# Mutating a minibinder against an LpdD-like protein

The target was an LpdD-like chaperone-like domain-containing protein from Oscillospiraceae.

Target sequence: MEAGSYRVSRSGITLEARAAALDEGLTVTVGGGRSHIGSVAIAQPRPSLRGDGSVSCTCSVWNQPGHKDEAVARPVAERLCRALNTVVVVTAGVHLPGADAAQIEAVERLAEELAEKLLEDQKPAG

Starting binder sequence: QMSYEEAYEEFQRLKARYRRDGDEETFERARELLVEFLRRVFEEHGEDPDAYVRIVNGTRDVRILLAIFLLFYAAATGDGDFRFVDSD

A model of the two together, with the target as the first chain:
């Protein structure tokens, strides 16, 4: 099992994450060690509906009302699931009181950066 | 046999106790409750829980247990902000 810690920052916002690669799938928790769960995303791989052998996914999402953490949870789960062809469980609890649209966009960019860092750790060096 | 609501309340109690005490026995009880819950939910829908049971049995992070429980509880009860999203 591989476990790792990750940190990405943009525009005064920092996402911290822990990831564990299990034989059965990848689990990622985003947020500080005592943060609540604002969103859960579980991505399950499936063959693409195009039938061309590529990997797609179906994502199950749960949100705590009033929380916008899906902006992190779902894109991370989907990106990793499609790239790794495995089940991915992501929980996100990001404290963003009163976040405006610009802050949400920054968080979405951070989620992309986080997913890329995770993928780099799962790939052998080319 | 516990109702879904009773299972939810028991899981929350076990999580709160684990957060306070760090007791491995409490963690394993939460894991067992979640496995029973997943098997019940998936059986009622004619589906196989195996992938998720294996993740539950492999994780050492109580937040992952809670996440899986919250998501499938919402799916089973029709409660809250739950949905499926197909990628492409």
């Amino acid at each position: 099992m591989e476990a790792g810690s990750y940190r990405v920052s943009r525009s005064g916002i920092t996402l911290e994450a822990r990831a564990a690669a299990l034989d059965e799938g990848l689990t990622v928790t985003v947020g500080g060690g005592r943060s609540h769960i604002g969103s859960v995303a579980i991505a399950q791989p499936r063959p693409s509906l195009r039938g061309d052998g590529s990997v797609s996914c179906t994502c199950s999402v749960w949100n705590q009302p009033g929380h916008k953490d899906e902006a992190v949870a779902r894109p991370v789960a989907e990106r990793l699931c499609r790239a790794l062809n495995t089940v991915v469980v992501v929980t996100a609890g990001v404290h963003l009181p009163g976040a405006d649209a610009a802050q949400i966009e920054a968080v979405e960019r951070l989620a992309e950066e986080l997913a890329e860092k995770l993928l780099e750790d799962q790939k052998p060096a080319g | 046999q516990m109702s879904y609501e009773e299972a939810y309340e028991e899981f929350q109690r076990l999580k709160a106790r684990y957060r306070r005490d760090g007791d491995e026995e409490t963690f394993e009880r939460a894991r067992e409750l979640l496995v029973e819950f997943l098997r019940r939910v998936f059986e009622e829908h004619g589906e196989d829980p195996d992938a998720y049971v294996r993740i539950v049995n492999g994780t050492r992070d109580v937040r992952i247990l809670l996440a899986i429980f919250l998501l499938f509880y919402a799916a089973a009860t029709g409660d809250g902000d739950f949905r499926f999203v197909d990628s492409d």

None of these binders was made or assayed, and all structures and binding effects are predictions.

## 1. F82Y and R83K

Together, F82Y and R83K were predicted to be strongly deleterious relative to the starting design. In the binder's strand, Y82 added a hydrogen bond to target S60 and K83 kept the salt bridge to target E70, while binder F84 lost contact with that serine. These modest changes did not explain the size of the penalty, and both mutations were dropped.

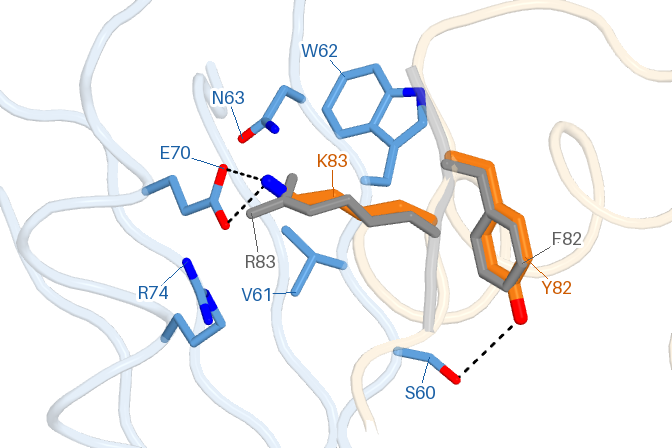
F82Y and R83K near target S60, V61, E70 and R74, with old side chains gray, new ones orange and target residues blue. These views use one predicted model apiece and draw its polar contacts as dashes; the description keeps to bonds found in a majority of the models.

## 2. I55F and R83S

The pair I55F and R83S was computed to be highly unfavorable. On binder helix 3, F55 left target V87 and spread over target L22, E24, G25, T27 and V89. Binder S83 kept the backbone hydrogen bond to target V61 but lost the salt bridge to target E70. Either the added bulk or the missing charge could have been responsible.

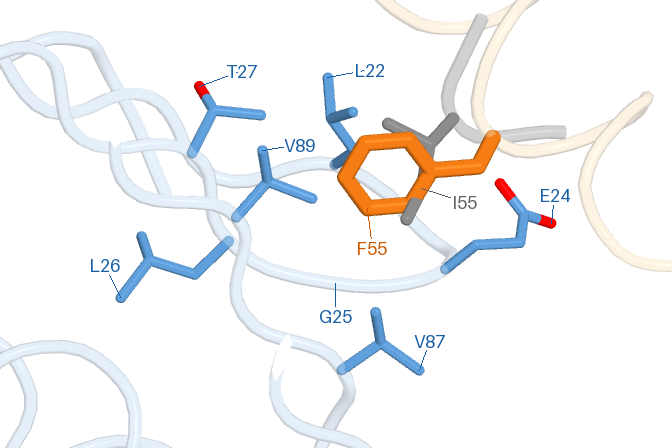
I55F among target L22, E24, T27, V87 and V89.

## 3. F84R

F84R was predicted to be beneficial and became part of the best design so far. In the binder's strand, phenylalanine had rested against target T58 and S60. Arginine stayed against the threonine and hydrogen-bonded to the serine. A long side chain with a polar tip may suit these hydroxyl-bearing neighbors, although the new bond need not have caused the gain.

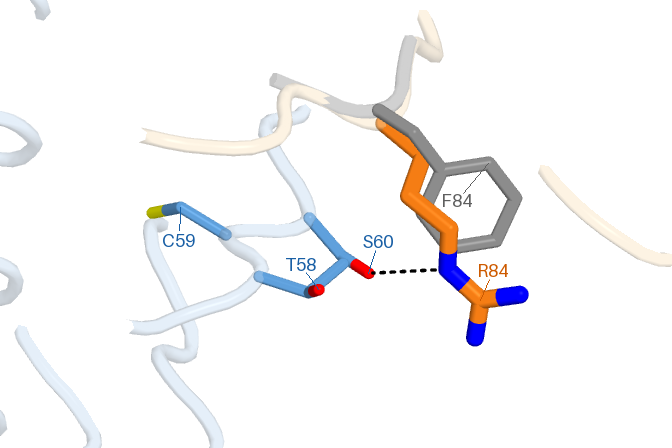
F84R beside target T58, C59 and S60.

## 4. I64K

For I64K, the predicted effect was severely deleterious. On binder helix 4, I64 had lain against target T27 and T29, whereas the lysine variant could not be placed reliably on the target. A charge was plausibly hard to accommodate in this packed site.

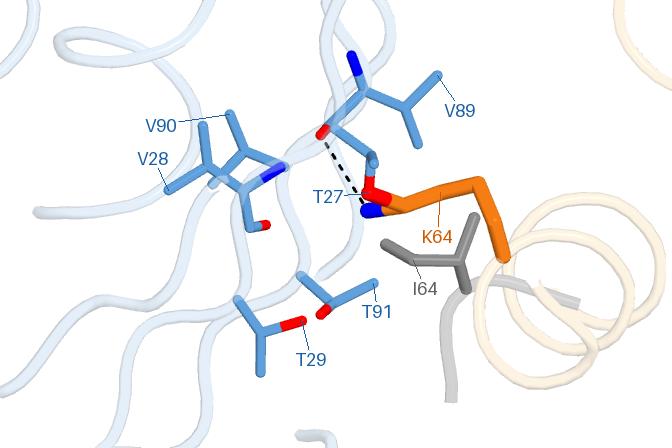
I64K with target T27, T29, V89 and T91.

## 5. A67T and V85A

Combining A67T with V85A was computed to be very unfavorable. Binder A67, on helix 4, had touched target V40, while binder V85 had paired with the backbone of target C59 and leaned on target R74. No dependable bound arrangement emerged, so crowding at position 67 and lost packing at 85 remained conjectures.

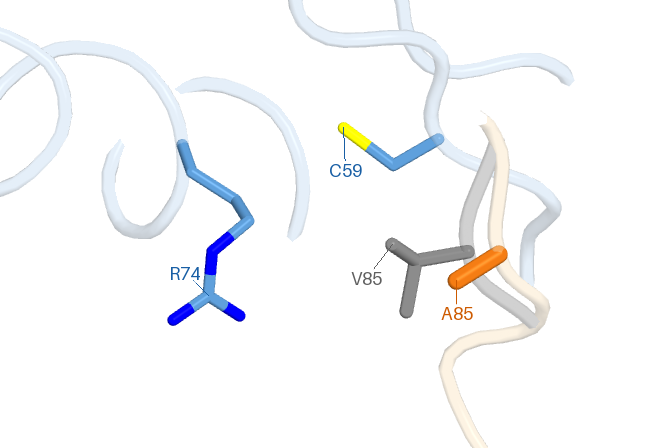
V85A near target C59 and R74.

## 6. I64L and R83K

This step paired I64L with R83K and was predicted to be strongly deleterious. At binder position 64, leucine traded target T27 and T29 for target L22 and V89. Binder K83 preserved the bonds to target V61 and E70, making the displaced helix contact the likelier cause, though this step could not separate the mutations.

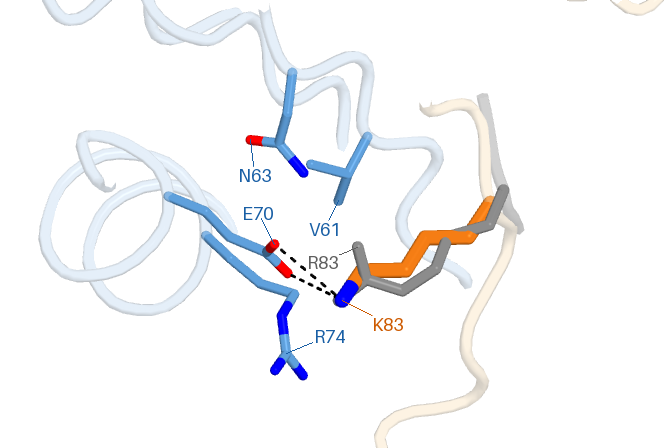
R83K with target V61, N63, E70 and R74.

## 7. I64Q and D88L

With I64Q and D88L, the computed outcome was highly unfavorable. The binder's terminal D88 had formed a salt bridge with target R46 and hydrogen bonds with target S48, S56 and the L49 backbone. A leucine side chain cannot make such bonds, and glutamine put a polar group where binder I64 had packed. Either could have hurt, but the new complex was too uncertain to interpret.

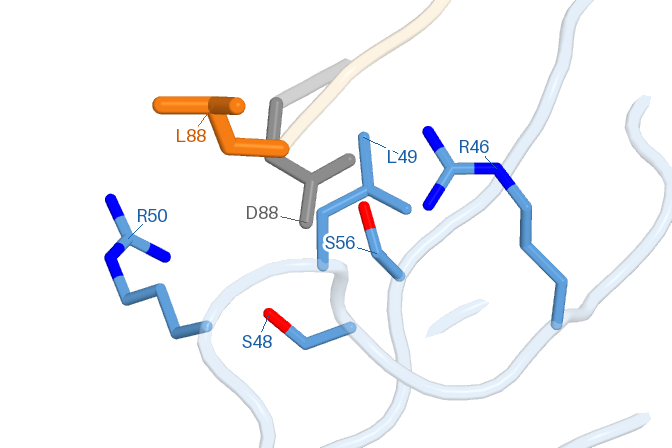
D88L near target R46, S48, L49 and S56.

## 8. S87D

S87D was computed to be favorable and was carried forward with F84R. In the binder's tail, serine had hydrogen-bonded to target S56, R82 and the C57 backbone. Aspartate kept the bonds to that backbone and formed salt bridges with target R46 and R82. Placing a negative charge within reach of these arginines probably accounted for the gain.

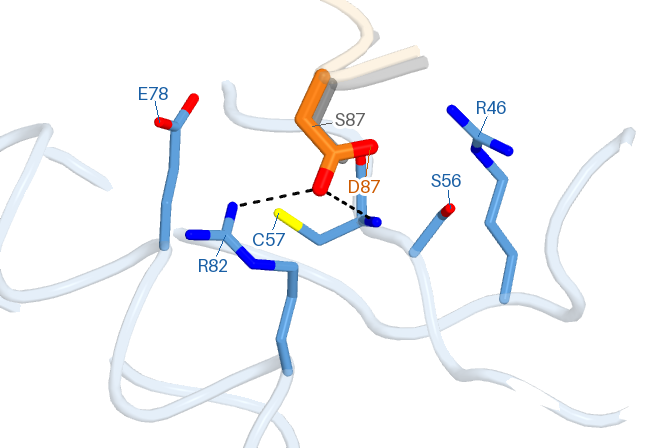
S87D among target R46, S56, C57 and R82.

## 9. A67K and V85L

A67K with V85L was predicted to be severely deleterious. Binder A67 had sat against target V40 and T91, and binder V85 had paired with target C59. Neither replacement held a consistent contact, and the binder shifted, bringing its F42 and H45 onto target W62. A long, charged residue at position 67 may not have fitted, though V85L could have contributed.

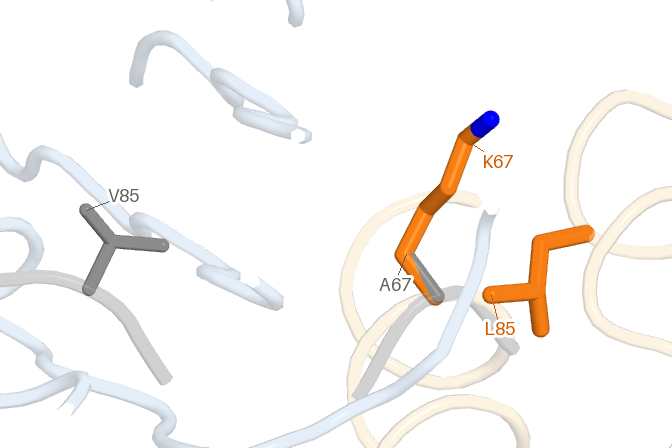
A67K and V85L, with the old binder superimposed on the new pose.

## 10. I68A

The single mutation I68A was computed to be very unfavorable. On binder helix 4, I68 had only grazed target I42 and V89, and alanine made no lasting contact. Binder I64 also lost target T29, and binder L70 lost target I37. The isoleucine may therefore have mattered indirectly, by supporting the helix that presented these neighbors.

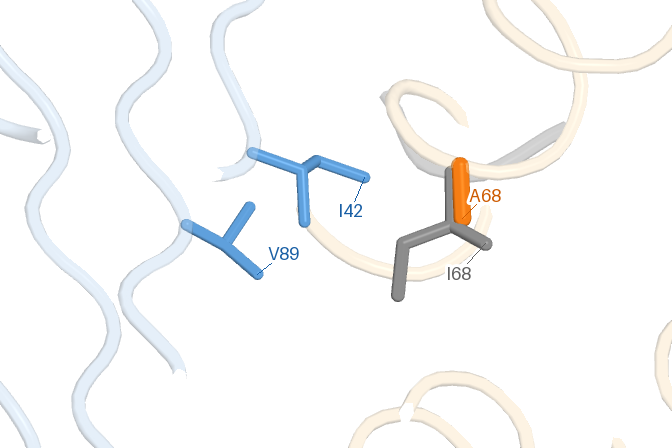
I68A near target I42 and V89.

## 11. I64L

On its own, I64L was predicted to be strongly deleterious. Leucine retained target T27 and V89 but lost target T29, as in step 6. Binder L66 and L70 also came away from target I37, and binder I55 from target V89. Because leucine and isoleucine are the same size, the position of the branch seemed to matter for seating helix 4.

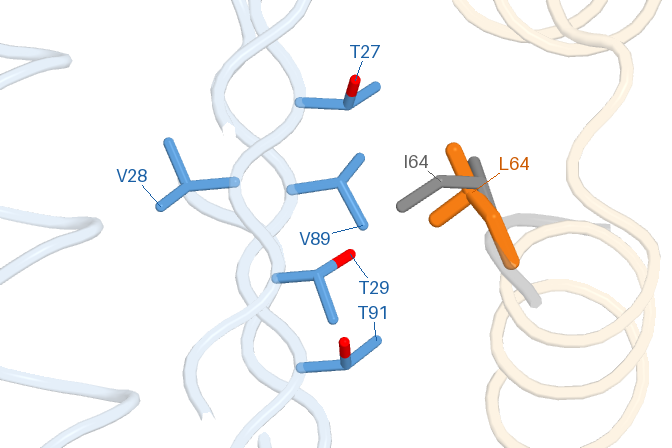
I64L beside target T27, T29, V89 and T91.

## 12. A51I and A67G

A51I and A67G were jointly predicted to be beneficial, and both entered the best design so far. On binder helix 3, I51 settled against target V87, which alanine had scarcely reached. Binder G67 only brushed target I37, V40 and T91, where alanine had pressed on the latter two. Fuller hydrophobic packing at 51, extra room at 67, or both could explain the gain.

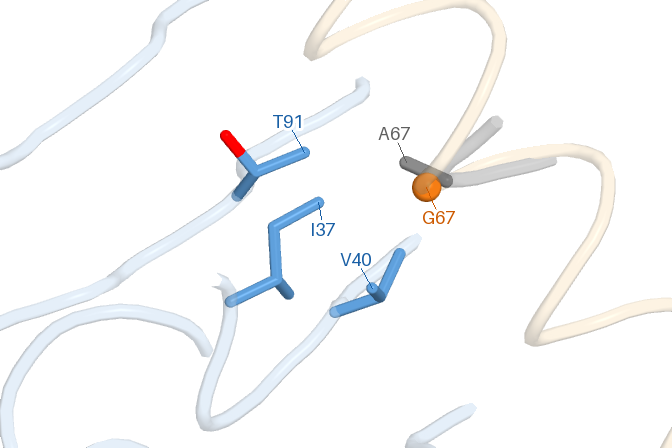
A67G with target I37, V40 and T91.

## 13. G67I

G67I gave a highly unfavorable computed result. Isoleucine made fuller contact with target V40 and T91 than glycine had, but binder R63 and I64 lost their contacts with target T29. The bulky side chain probably acted as a wedge, gaining local packing while disturbing the fit of the helix.

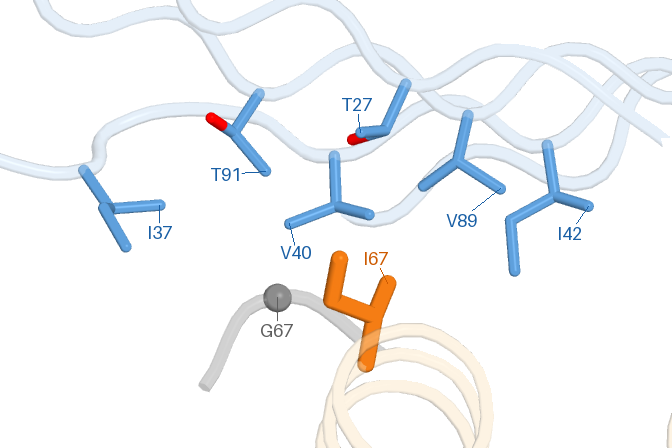
G67I among target I37, V40, I42 and T91.

## 14. R83K

Taken alone, R83K was predicted to be neutral and was not adopted. Like arginine, lysine bonded to target V61 through its backbone, formed a salt bridge with target E70 and sat near the like charge of target R74. Either basic residue seemed adequate, which pointed to F82Y and I64L as the liabilities in steps 1 and 6, although those steps began from earlier designs.

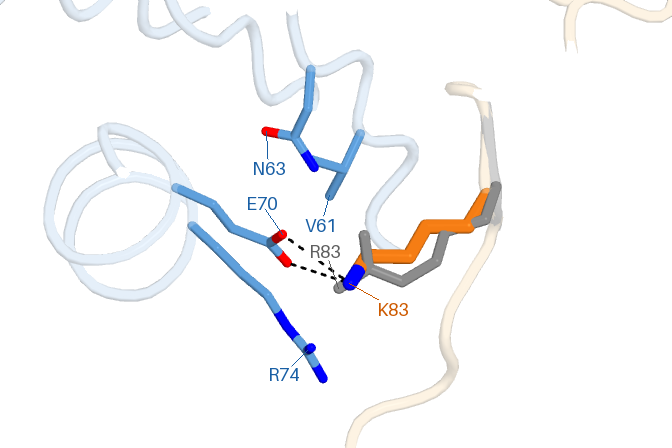
R83K beside target V61, E70 and R74.

## 15. G67A and R84F

The reversions G67A and R84F were computed to be unfavorable together. Binder A67 regained contact with target V40, while binder F84 lay against target T58 and S60 without arginine's hydrogen bond. Since binder I51 remained, at least one of the reverted residues had apparently been contributing alongside it.

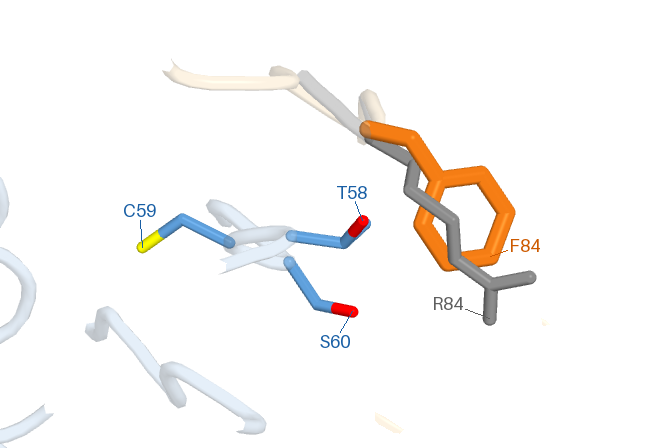
R84F near target T58, C59 and S60.

## 16. D81G and R84F

Pairing D81G with R84F was predicted to be neutral, leaving the best design so far unchanged. In the loop before the binder's strand, G81 kept the backbone hydrogen bond to target N63 but lost aspartate's packing there. Binder F84 touched target S60 without bonding to it. This suggested that G67A had mattered more in step 15 and that arginine's advantage depended on context, unless D81G had offset a loss.

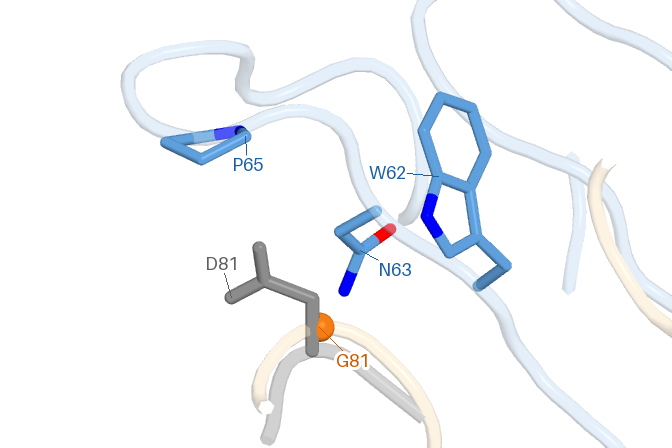
D81G with target W62, N63 and P65.

## 17. R63G and F82I

The predicted effect of R63G plus F82I was neutral, and neither was kept. On binder helix 4, glycine gave up the hydrogen bond and packing with target T29 but removed a positive charge near target R18, effects that may have canceled. Binder I82 left target S60 and only skimmed target V61 and W62. Binder R84 also lost its hydrogen bond to target S60, so that bond appeared dispensable here.

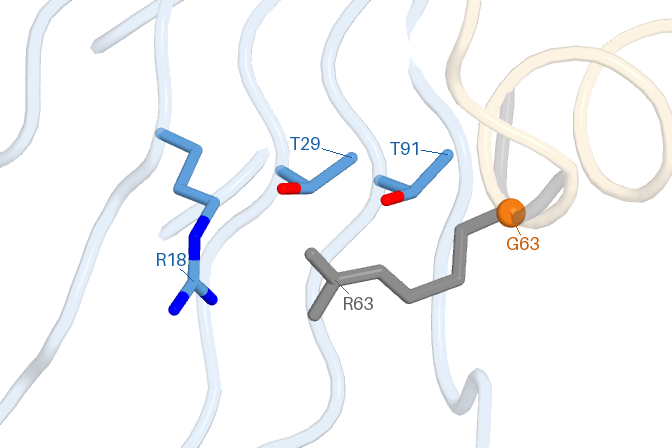
R63G near target R18, T29 and T91.

## 18. D81N

D81N was predicted to be neutral and was not retained. Asparagine preserved the backbone hydrogen bond to target N63 while its packing moved from that residue to target P65. As with glycine, the main chain seemed to matter more than the side chain at this position.

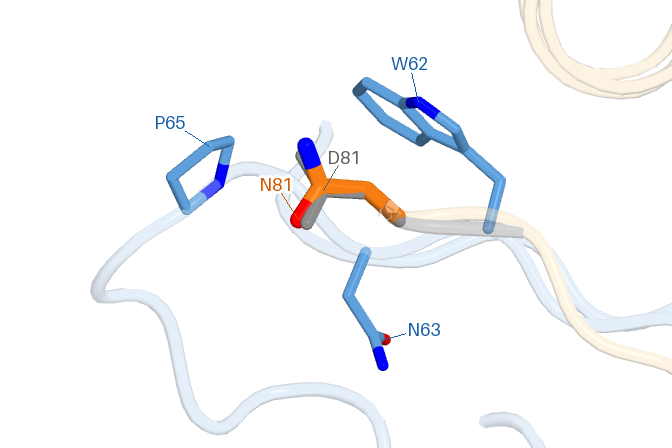
D81N beside target W62, N63 and P65.

## The best design and what the predictions favor

The best design overall came from step 12 and carried A51I, A67G, F84R and S87D. It was computed to be far more favorable than the start, with a confidently predicted interface.

Final binder sequence: QMSYEEAYEEFQRLKARYRRDGDEETFERARELLVEFLRRVFEEHGEDPDIYVRIVNGTRDVRILLGIFLLFYAAATGDGDFRRVDDD

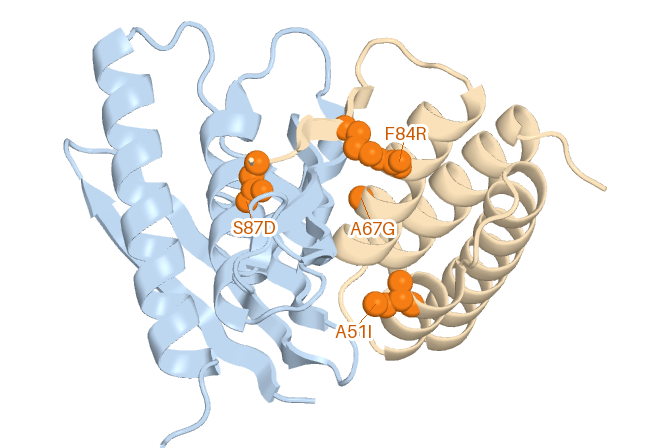
The final complex, with the target pale blue, the binder pale orange and side chains that differ from the start as orange spheres.

The predictions favor a closely fitted, hydrophobic helix 4. Binder position 64 prefers isoleucine against target T27, T29 and V89, with I68 in support and a minimal residue at 67, where the best design had glycine. Binder L66, L70, L71 and F72, which were never varied, cover target I37, V40, I42 and W62. On helix 3, binder I51 and I55 meet target V87, though neither position was changed alone.

They also favor backbone pairing of binder positions 81, 83, 85 and 87 with target N63, V61, C59 and C57. On the binder, arginine or lysine suits 83 opposite target E70, arginine can help at 84, and an acidic tail, notably D87, complements target R46 and R82. Binder positions 63 and 81 appear tolerant.

The binder changes most clearly disfavored are leucine or lysine at 64, bulk at 67 and truncation at 68. Tyrosine at 82 is suspect, while I55F, I64Q, R83S, D88L and replacements of V85 fared poorly in pairs, leaving their individual costs unknown.